Designing a helical minibinder against a Streptomyces protein-disulfide isomerase

The target was a protein-disulfide isomerase from an unclassified Streptomyces, possibly a single domain of the full protein.

Target sequence: MSDSSPAASVSADASTSPSARPAVVLDVWCELQCPDCRGALDDLRLLRERYGDRLELRLRHFPLEKHKHSFAAAQAAEEAVEQGKGWEYVEAVLGRVEKLDREGEPFLIDTARQLDLDAEEFDTALIDGRHILIVDADQAEGKAIGVTGTPTYVIGGERLDGGKSQEGLRERVEELADRLLAEQE

Its site was mostly helical. The hydrophobic residues Phe71, Leu126, Ile127, Ile132 and Leu133 lay among the acidic Glu105, Asp123, Asp128 and Asp136, with polar Thr124 and basic Arg130 nearby.

The starting binder, of 66 residues, was the first working design: QRRRRRQRERLRRSTKRTRRRLRRQYYRRVRRNGGRGAPEIRKRYRKLVYRVAMQQKDRLEEIERQ

Co-folded model of the target and the binder:
């Protein structure tokens, strides 16, 4: 199992080695109270397994106002990225989305604890708002490129709306990824 | 380019100090109340911090326009 692909990397993070060929970037606009984003987890896992380091999966935040805890959950995901378990955190929260709905921020902090992250720092990060601008910037970019729902995929300049239908979506992403990788040769 | 970078750096440090001050005030208020009304206190402080973040955003955009 590779440690080189953070699960919840949400912005261009220069921590990956620049000596490798550029990975194909898959941006996924998502929010952590979204059942359709939960439904996308298996596809995202399969994409990571298929392409490894050749695909950089980036979670882009798109909190929805109708979902009471989505903005806080996006900030928590950024703190998990900073602490090195971003993807693990996103999977854990989406996997129990109904607990997030019921419990809110206590669930976010408990999830960090269960992953052996610094839960006190999670609470501090939520109180002091250190990740607000990262989340706001993702949401603004999503709106600017026409994102209206979650999940929405962007790869190679092509936008794929997963919120309307997820049928064939992973296969289309694979087609685009394969083409882009072949063009790098 | 150098002047704008220094402006952004000063803004980041100033905003970080403000956030830390608000965080300390929040924890102090929660302790003083013995936990009573903590969700409401938390909500108020989150709104203040959100305002600080949006002020930082507006100032960053202003610096970029220079």

The binder met the site with two helices, the first presenting Arg19, Arg23, Tyr26 and Tyr27, and the second a face running from Arg42 to Lys57. Every mutation below was made in the binder, and each candidate was built from and compared with the working design of the moment. All structures and binding effects here were predicted by computer, not measured in a laboratory.

When p.Arg23Glu + p.Arg42Ala was introduced, the predicted verdict for binding was severe impairment. Arg23 had formed a salt bridge with the target's Asp128, while Arg42 had paired with Glu105 and Asp123 and rested against Ile127. The candidate had no reliable bound pose. Removing two positive charges and adding a negative one probably suited this acidic surface poorly, although the mutations could not be judged separately.

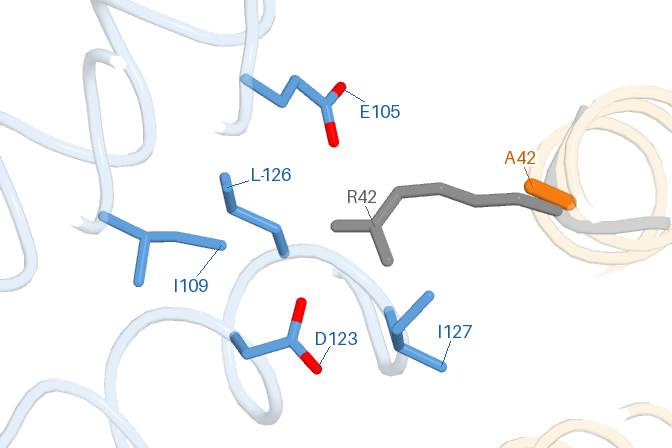
The p.Arg42Ala mutation, laid onto the earlier pose near Glu105, Asp123 and Ile127, with the old side chain gray, the new one orange and target residues blue. Throughout, dashed lines are the polar contacts of just the one model drawn; some don't hold up in repeat predictions, and the text doesn't count them.

With p.Lys43Glu, the binder was expected to bind about as tightly as before. Neither side chain made steady contact with the target, which probably explained why a charge reversal was tolerated. The binder's Arg46 lost its hydrogen bond to the Leu126 backbone and its packing against Leu126 and Ile127, at no apparent cost. The mutation was not kept.

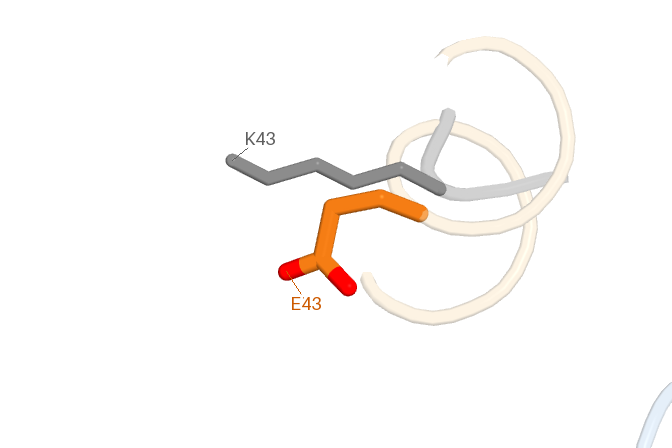
The p.Lys43Glu mutation, with no target residue close enough to be drawn.

The modelled interface after p.Arg23Glu + p.Tyr26Phe + p.Val49Leu + p.Lys57Glu was plausibly far less stable. Arg23 and Lys57 had formed salt bridges with the target's Asp128 and Asp136, while Tyr26 had leaned on Ile127 and Val49 on Asp128. No convincing complex emerged. Repulsion from glutamates facing aspartates was a likely cause, though the two milder substitutions might also have contributed.

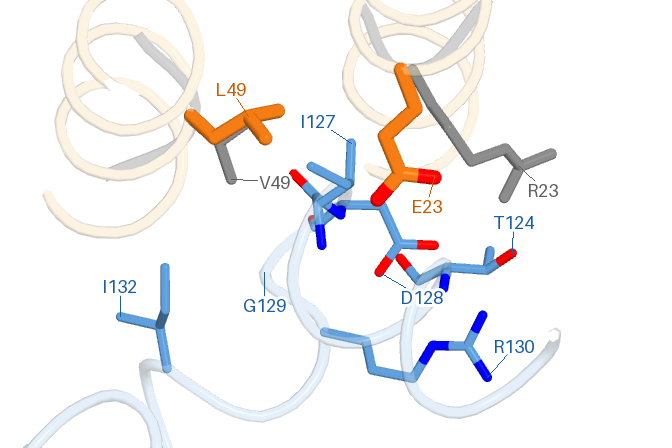
The p.Arg23Glu and p.Val49Leu mutations, laid onto the earlier pose near Thr124, Ile127, Asp128 and Ile132.

As I read the prediction, p.Arg46Met + p.Tyr50Glu + p.Ala53Leu + p.Lys57Ile was a heavy loss for binding. Arg46 and Lys57 had paired with the target's Glu105 and Asp136, and their uncharged replacements could form no salt bridges. Tyr50 had covered Phe71 and Ile132, an unwelcoming place for a carboxylate, and Ala53 had sat against Ile132 and Leu133. With so much of the second helix altered, the binder could not be placed with confidence.

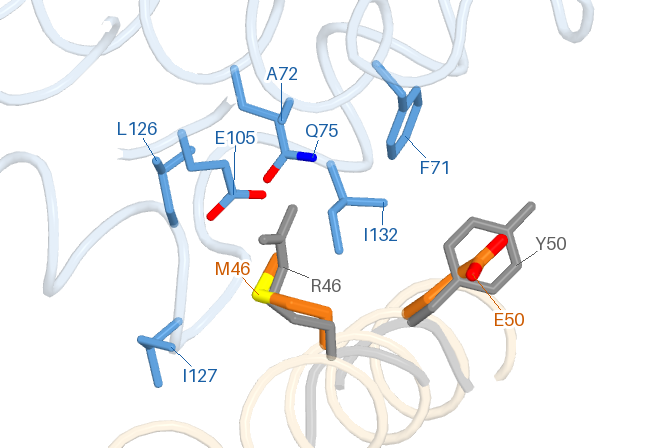
The p.Arg46Met and p.Tyr50Glu mutations, laid onto the earlier pose near Phe71, Glu105, Ile127 and Ile132.

When p.Arg44Tyr + p.Arg46Lys was introduced, the computed verdict was improved binding. Position 44 had no steady target contact before or after. Lys46 preserved the salt bridge to the target's Glu105 but gave up arginine's hydrogen bond to the Leu126 backbone and its packing on Leu126 and Ile127. The charge thus seemed to matter more than those extra contacts, but the gain itself went unexplained. This candidate became the working design.

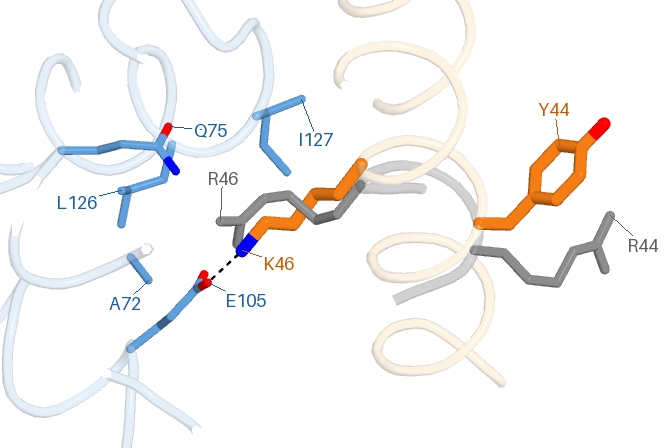
The p.Arg46Lys and p.Arg44Tyr mutations, with the target's Glu105, Leu126 and Ile127.

With p.Arg19Leu + p.Ala53Gly + p.Lys57Glu + p.Glu64Gly, the binder was expected to bind much less tightly, and its pose became uncertain. Arg19 had donated a hydrogen bond to the backbone of the target's Asp128, which a leucine side chain could not do. Gly53 lacked the methyl group that had met Ile132 and Leu133, and Glu57 put an acid in place of Asp136's partner. Glu64 had made no lasting contact, but both glycines might have loosened the helix.

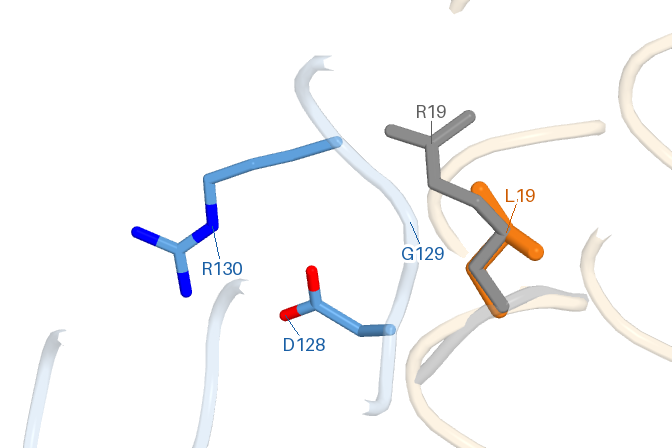
The p.Arg19Leu mutation, laid onto the earlier pose near Asp128, Gly129 and Arg130.

After p.Arg4Ser + p.Arg12His + p.Tyr26Val + p.Tyr50Val, the predicted interface was plausibly much weaker, with no dependable pose. Neither arginine had steadily touched the target, so suspicion fell mainly on the tyrosines. Tyr26 had lain against the target's Ile127, and Tyr50 against Phe71 and Ile132. Valine, though hydrophobic, was probably too short to stand in for these rings.

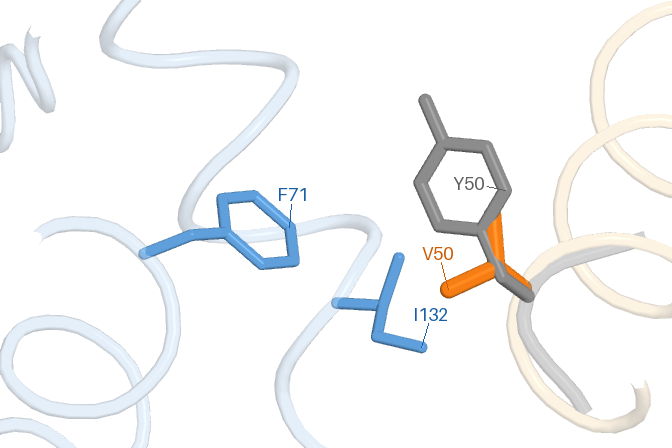
The p.Tyr50Val mutation, laid onto the earlier pose near Phe71 and Ile132.

To my eye, p.Arg19Asn + p.Lys46Asn + p.Val49Lys + p.Glu64Arg was a large predicted loss for binding. Arg19 had reached the backbone of the target's Asp128 and Lys46 had paired with Glu105, whereas asparagine was shorter and neutral. Val49 had nestled against Asp128, where a long lysine might not have fitted despite its complementary charge. Glu64 had been outside the contact surface. No trustworthy pose remained to test these explanations.

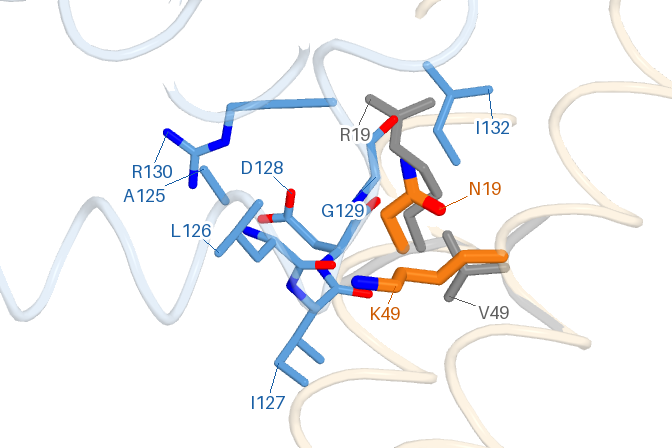
The p.Val49Lys and p.Arg19Asn mutations, laid onto the earlier pose near Ile127, Asp128, Arg130 and Ile132.

Once p.Arg20Gln + p.Tyr27Arg + p.Pro39Ala + p.Gln56Glu was introduced, the predicted verdict for binding was improvement. Tyr27 had hydrogen-bonded to the target's Asp123; Arg27 formed a salt bridge there and a hydrogen bond to Thr124. Glu56 touched Leu133 as glutamine had, and positions 20 and 39 stayed out of steady contact. Elsewhere, the binder's Lys46 gained packing on Ile127, and its Arg23 no longer sat near the like-charged Arg130. The new charge pair was an attractive explanation, though it was never tested alone. All four mutations passed into the working design.

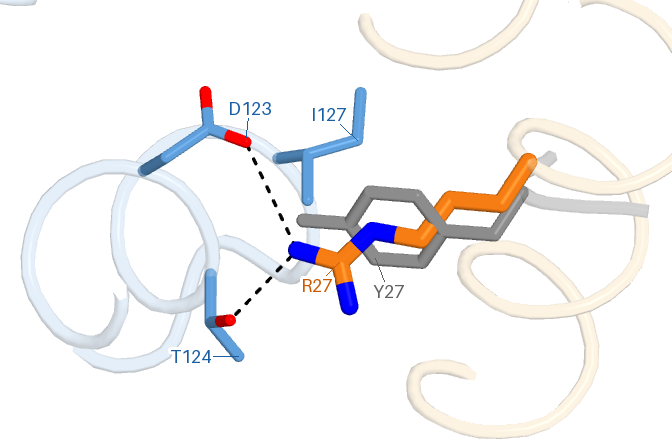
The p.Tyr27Arg mutation, with the target's Asp123, Thr124 and Ile127.

With p.Arg23Ala, the binder was expected to bind more tightly. Arg23 had packed against the target's Thr124, Ile127 and Asp128 and formed a salt bridge with Asp128. Alanine kept only the packing on Ile127 and Asp128, so this single mutation showed that the salt bridge was dispensable in the model. Perhaps a small, helix-favoring residue sat more comfortably here, without the repulsion that glutamate would have brought. Ala23 was carried forward.

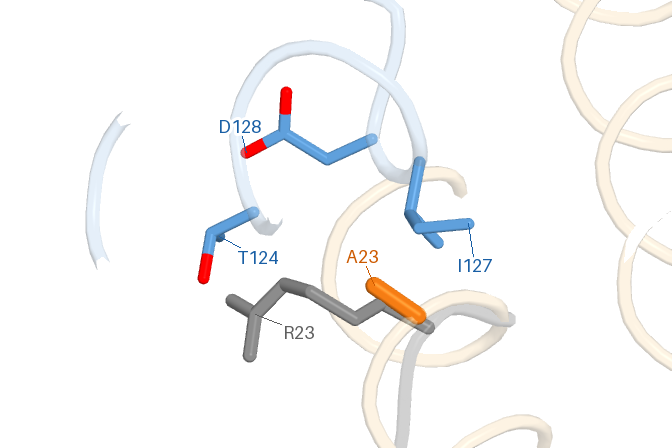
The p.Arg23Ala mutation, with the target's Thr124, Ile127 and Asp128.

The computed interface after p.Val49Thr + p.Tyr50Ile was plausibly less stable. Thr49 stayed against the target's Asp128 and added a hydrogen bond to the Ile127 backbone, but Ile50 reached only Ile132, losing tyrosine's contact with Phe71. On the binder's first helix, Ala23 lost its packing, and Arg19 lost its hydrogen bond to Asp128 while coming to rest against Arg130. The added hydrogen bond apparently did not repay these losses.

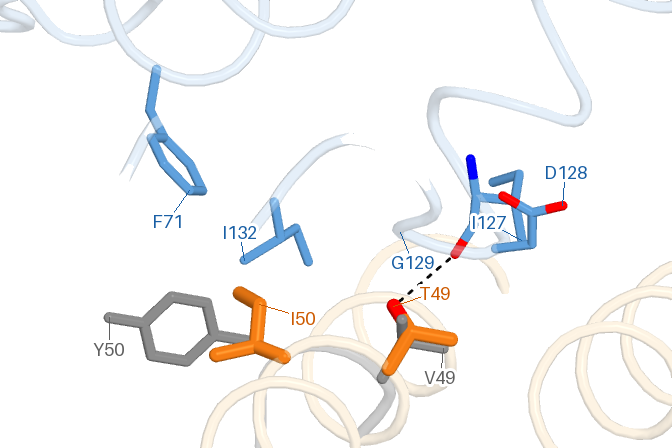
The p.Val49Thr and p.Tyr50Ile mutations, with the target's Phe71, Ile127, Asp128 and Ile132.

In my reading of the model, p.Val49Leu + p.Tyr50Ser was a major loss for binding, leaving no credible pose. Serine retained a hydroxyl but lacked the ring that had spanned the target's Phe71 and Ile132, which again pointed to a need for broad hydrophobic cover. Leucine might also have crowded Asp128, where valine had fitted.

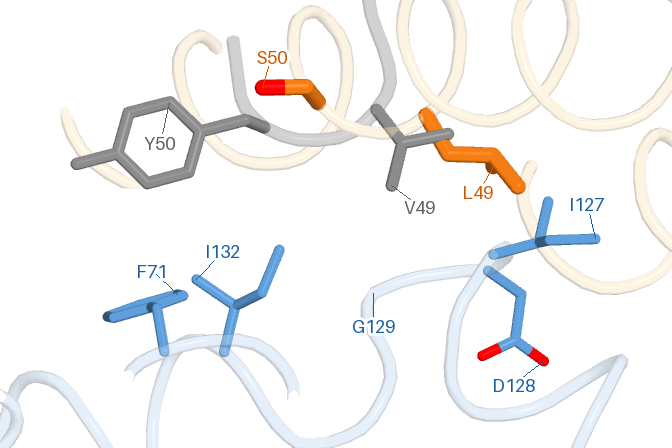
The p.Val49Leu and p.Tyr50Ser mutations, with the target's Phe71, Asp128 and Ile132.

When p.Arg19His + p.Tyr26Trp was introduced, the modelled verdict for binding was strong impairment. His19 preserved arginine's packing and backbone hydrogen bond with the target's Asp128, and Trp26 still met Ile127. The losses lay elsewhere in the binder: Ala23 left Ile127, Arg27 lost its salt bridge to Asp123, and Lys46 stopped packing on Glu105. The larger ring might have displaced its neighbors, or the lost charge might have mattered; the contacts did not settle this.

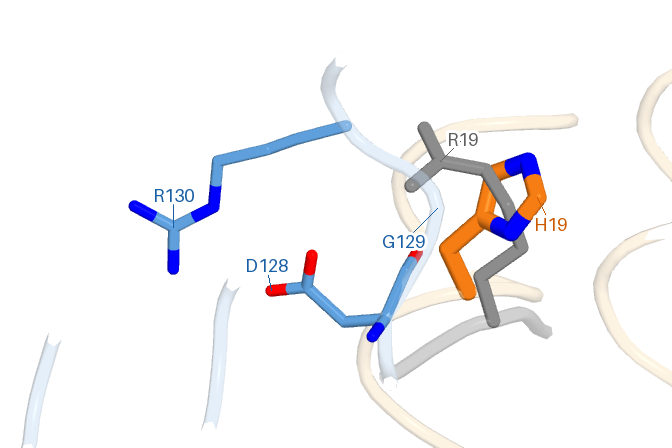
The p.Arg19His mutation, with the target's Asp128, Gly129 and Arg130.

With p.Lys46Arg + p.Glu56Phe, the binder was expected to bind less tightly. Arg46 kept the salt bridge to the target's Glu105 and the contact with Ile127, but lacked lysine's packing on Glu105. Phe56 touched Leu133 just as glutamate had. The result agreed with a preference for lysine at position 46, although in both comparisons a second mutation had come along.

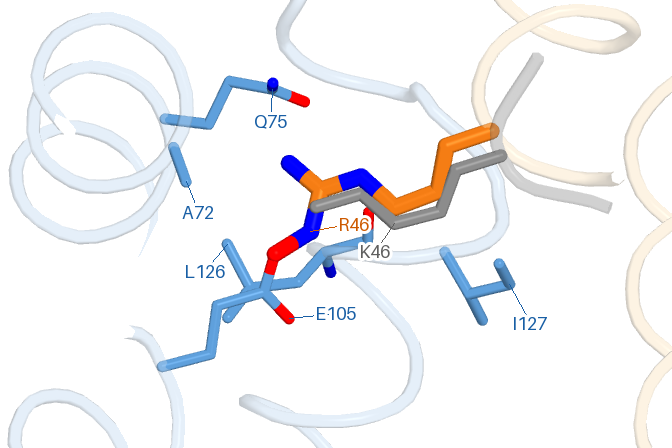
The p.Lys46Arg mutation, with the target's Glu105, Leu126 and Ile127.

The predicted interface after p.Arg19Lys + p.Tyr50Arg + p.Ala53Met + p.Glu56Ala was plausibly far less stable, and no pose could be trusted. Lys19 kept the charge but not the guanidinium of the arginine that had met the target's Asp128. Arg50 brought a charge to hydrophobic Phe71 and Ile132, Met53 added bulk where alanine had met Ile132 and Leu133, and Ala56 offered Leu133 less surface. Any of these might have contributed.

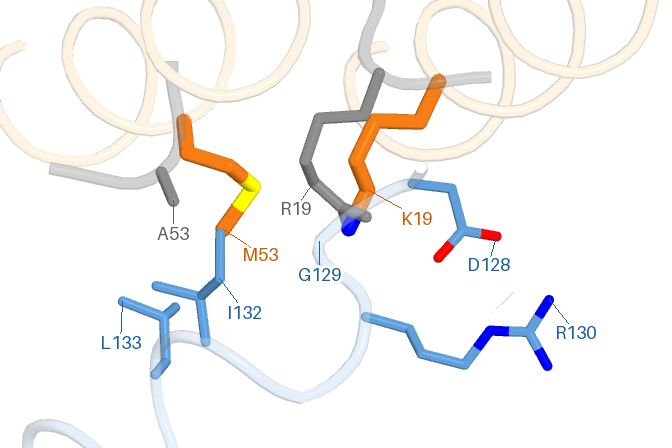
The p.Arg19Lys and p.Ala53Met mutations, laid onto the earlier pose near Asp128, Arg130, Ile132 and Leu133.

The best design overall carried p.Arg20Gln + p.Arg23Ala + p.Tyr27Arg + p.Pro39Ala + p.Arg44Tyr + p.Arg46Lys + p.Gln56Glu. It was predicted to bind far better than the starting binder, through a confidently modelled interface.

Final sequence: QRRRRRQRERLRRSTKRTRQRLARQYRRRVRRNGGRGAAEIRKYYKKLVYRVAMQEKDRLEEIERQ

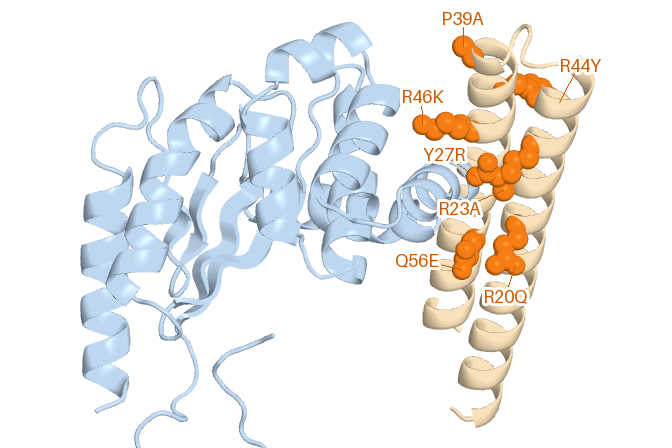
The whole final complex, with the target pale blue, the binder pale orange and side chains that differ from the start as orange spheres.

Taken together, the predictions favored a binder that answered the target's acids with well-placed positive side chains: Arg27 at Asp123, Arg42 between Glu105 and Asp123, Lys46 at Glu105, Lys57 at Asp136, and Arg19 at the Asp128 backbone. They favored tyrosines over the hydrophobic patches, with Tyr26 on Ile127 and Tyr50 on Phe71 and Ile132. Compact residues suited the places between: Ala23 by Ile127 and Asp128, Val49 by Asp128, and Ala53 by Ile132 and Leu133. At the far end, Met54 rested on Asp136 and Glu56 on Leu133.

The predictions argued against glutamate at binder positions 23 and 57, extra bulk at 49 and 53, and replacing Arg19, Tyr26 or Tyr50. Those warnings all came from combined mutations, so they were less certain than the preference for alanine over arginine at position 23, which was tested on its own.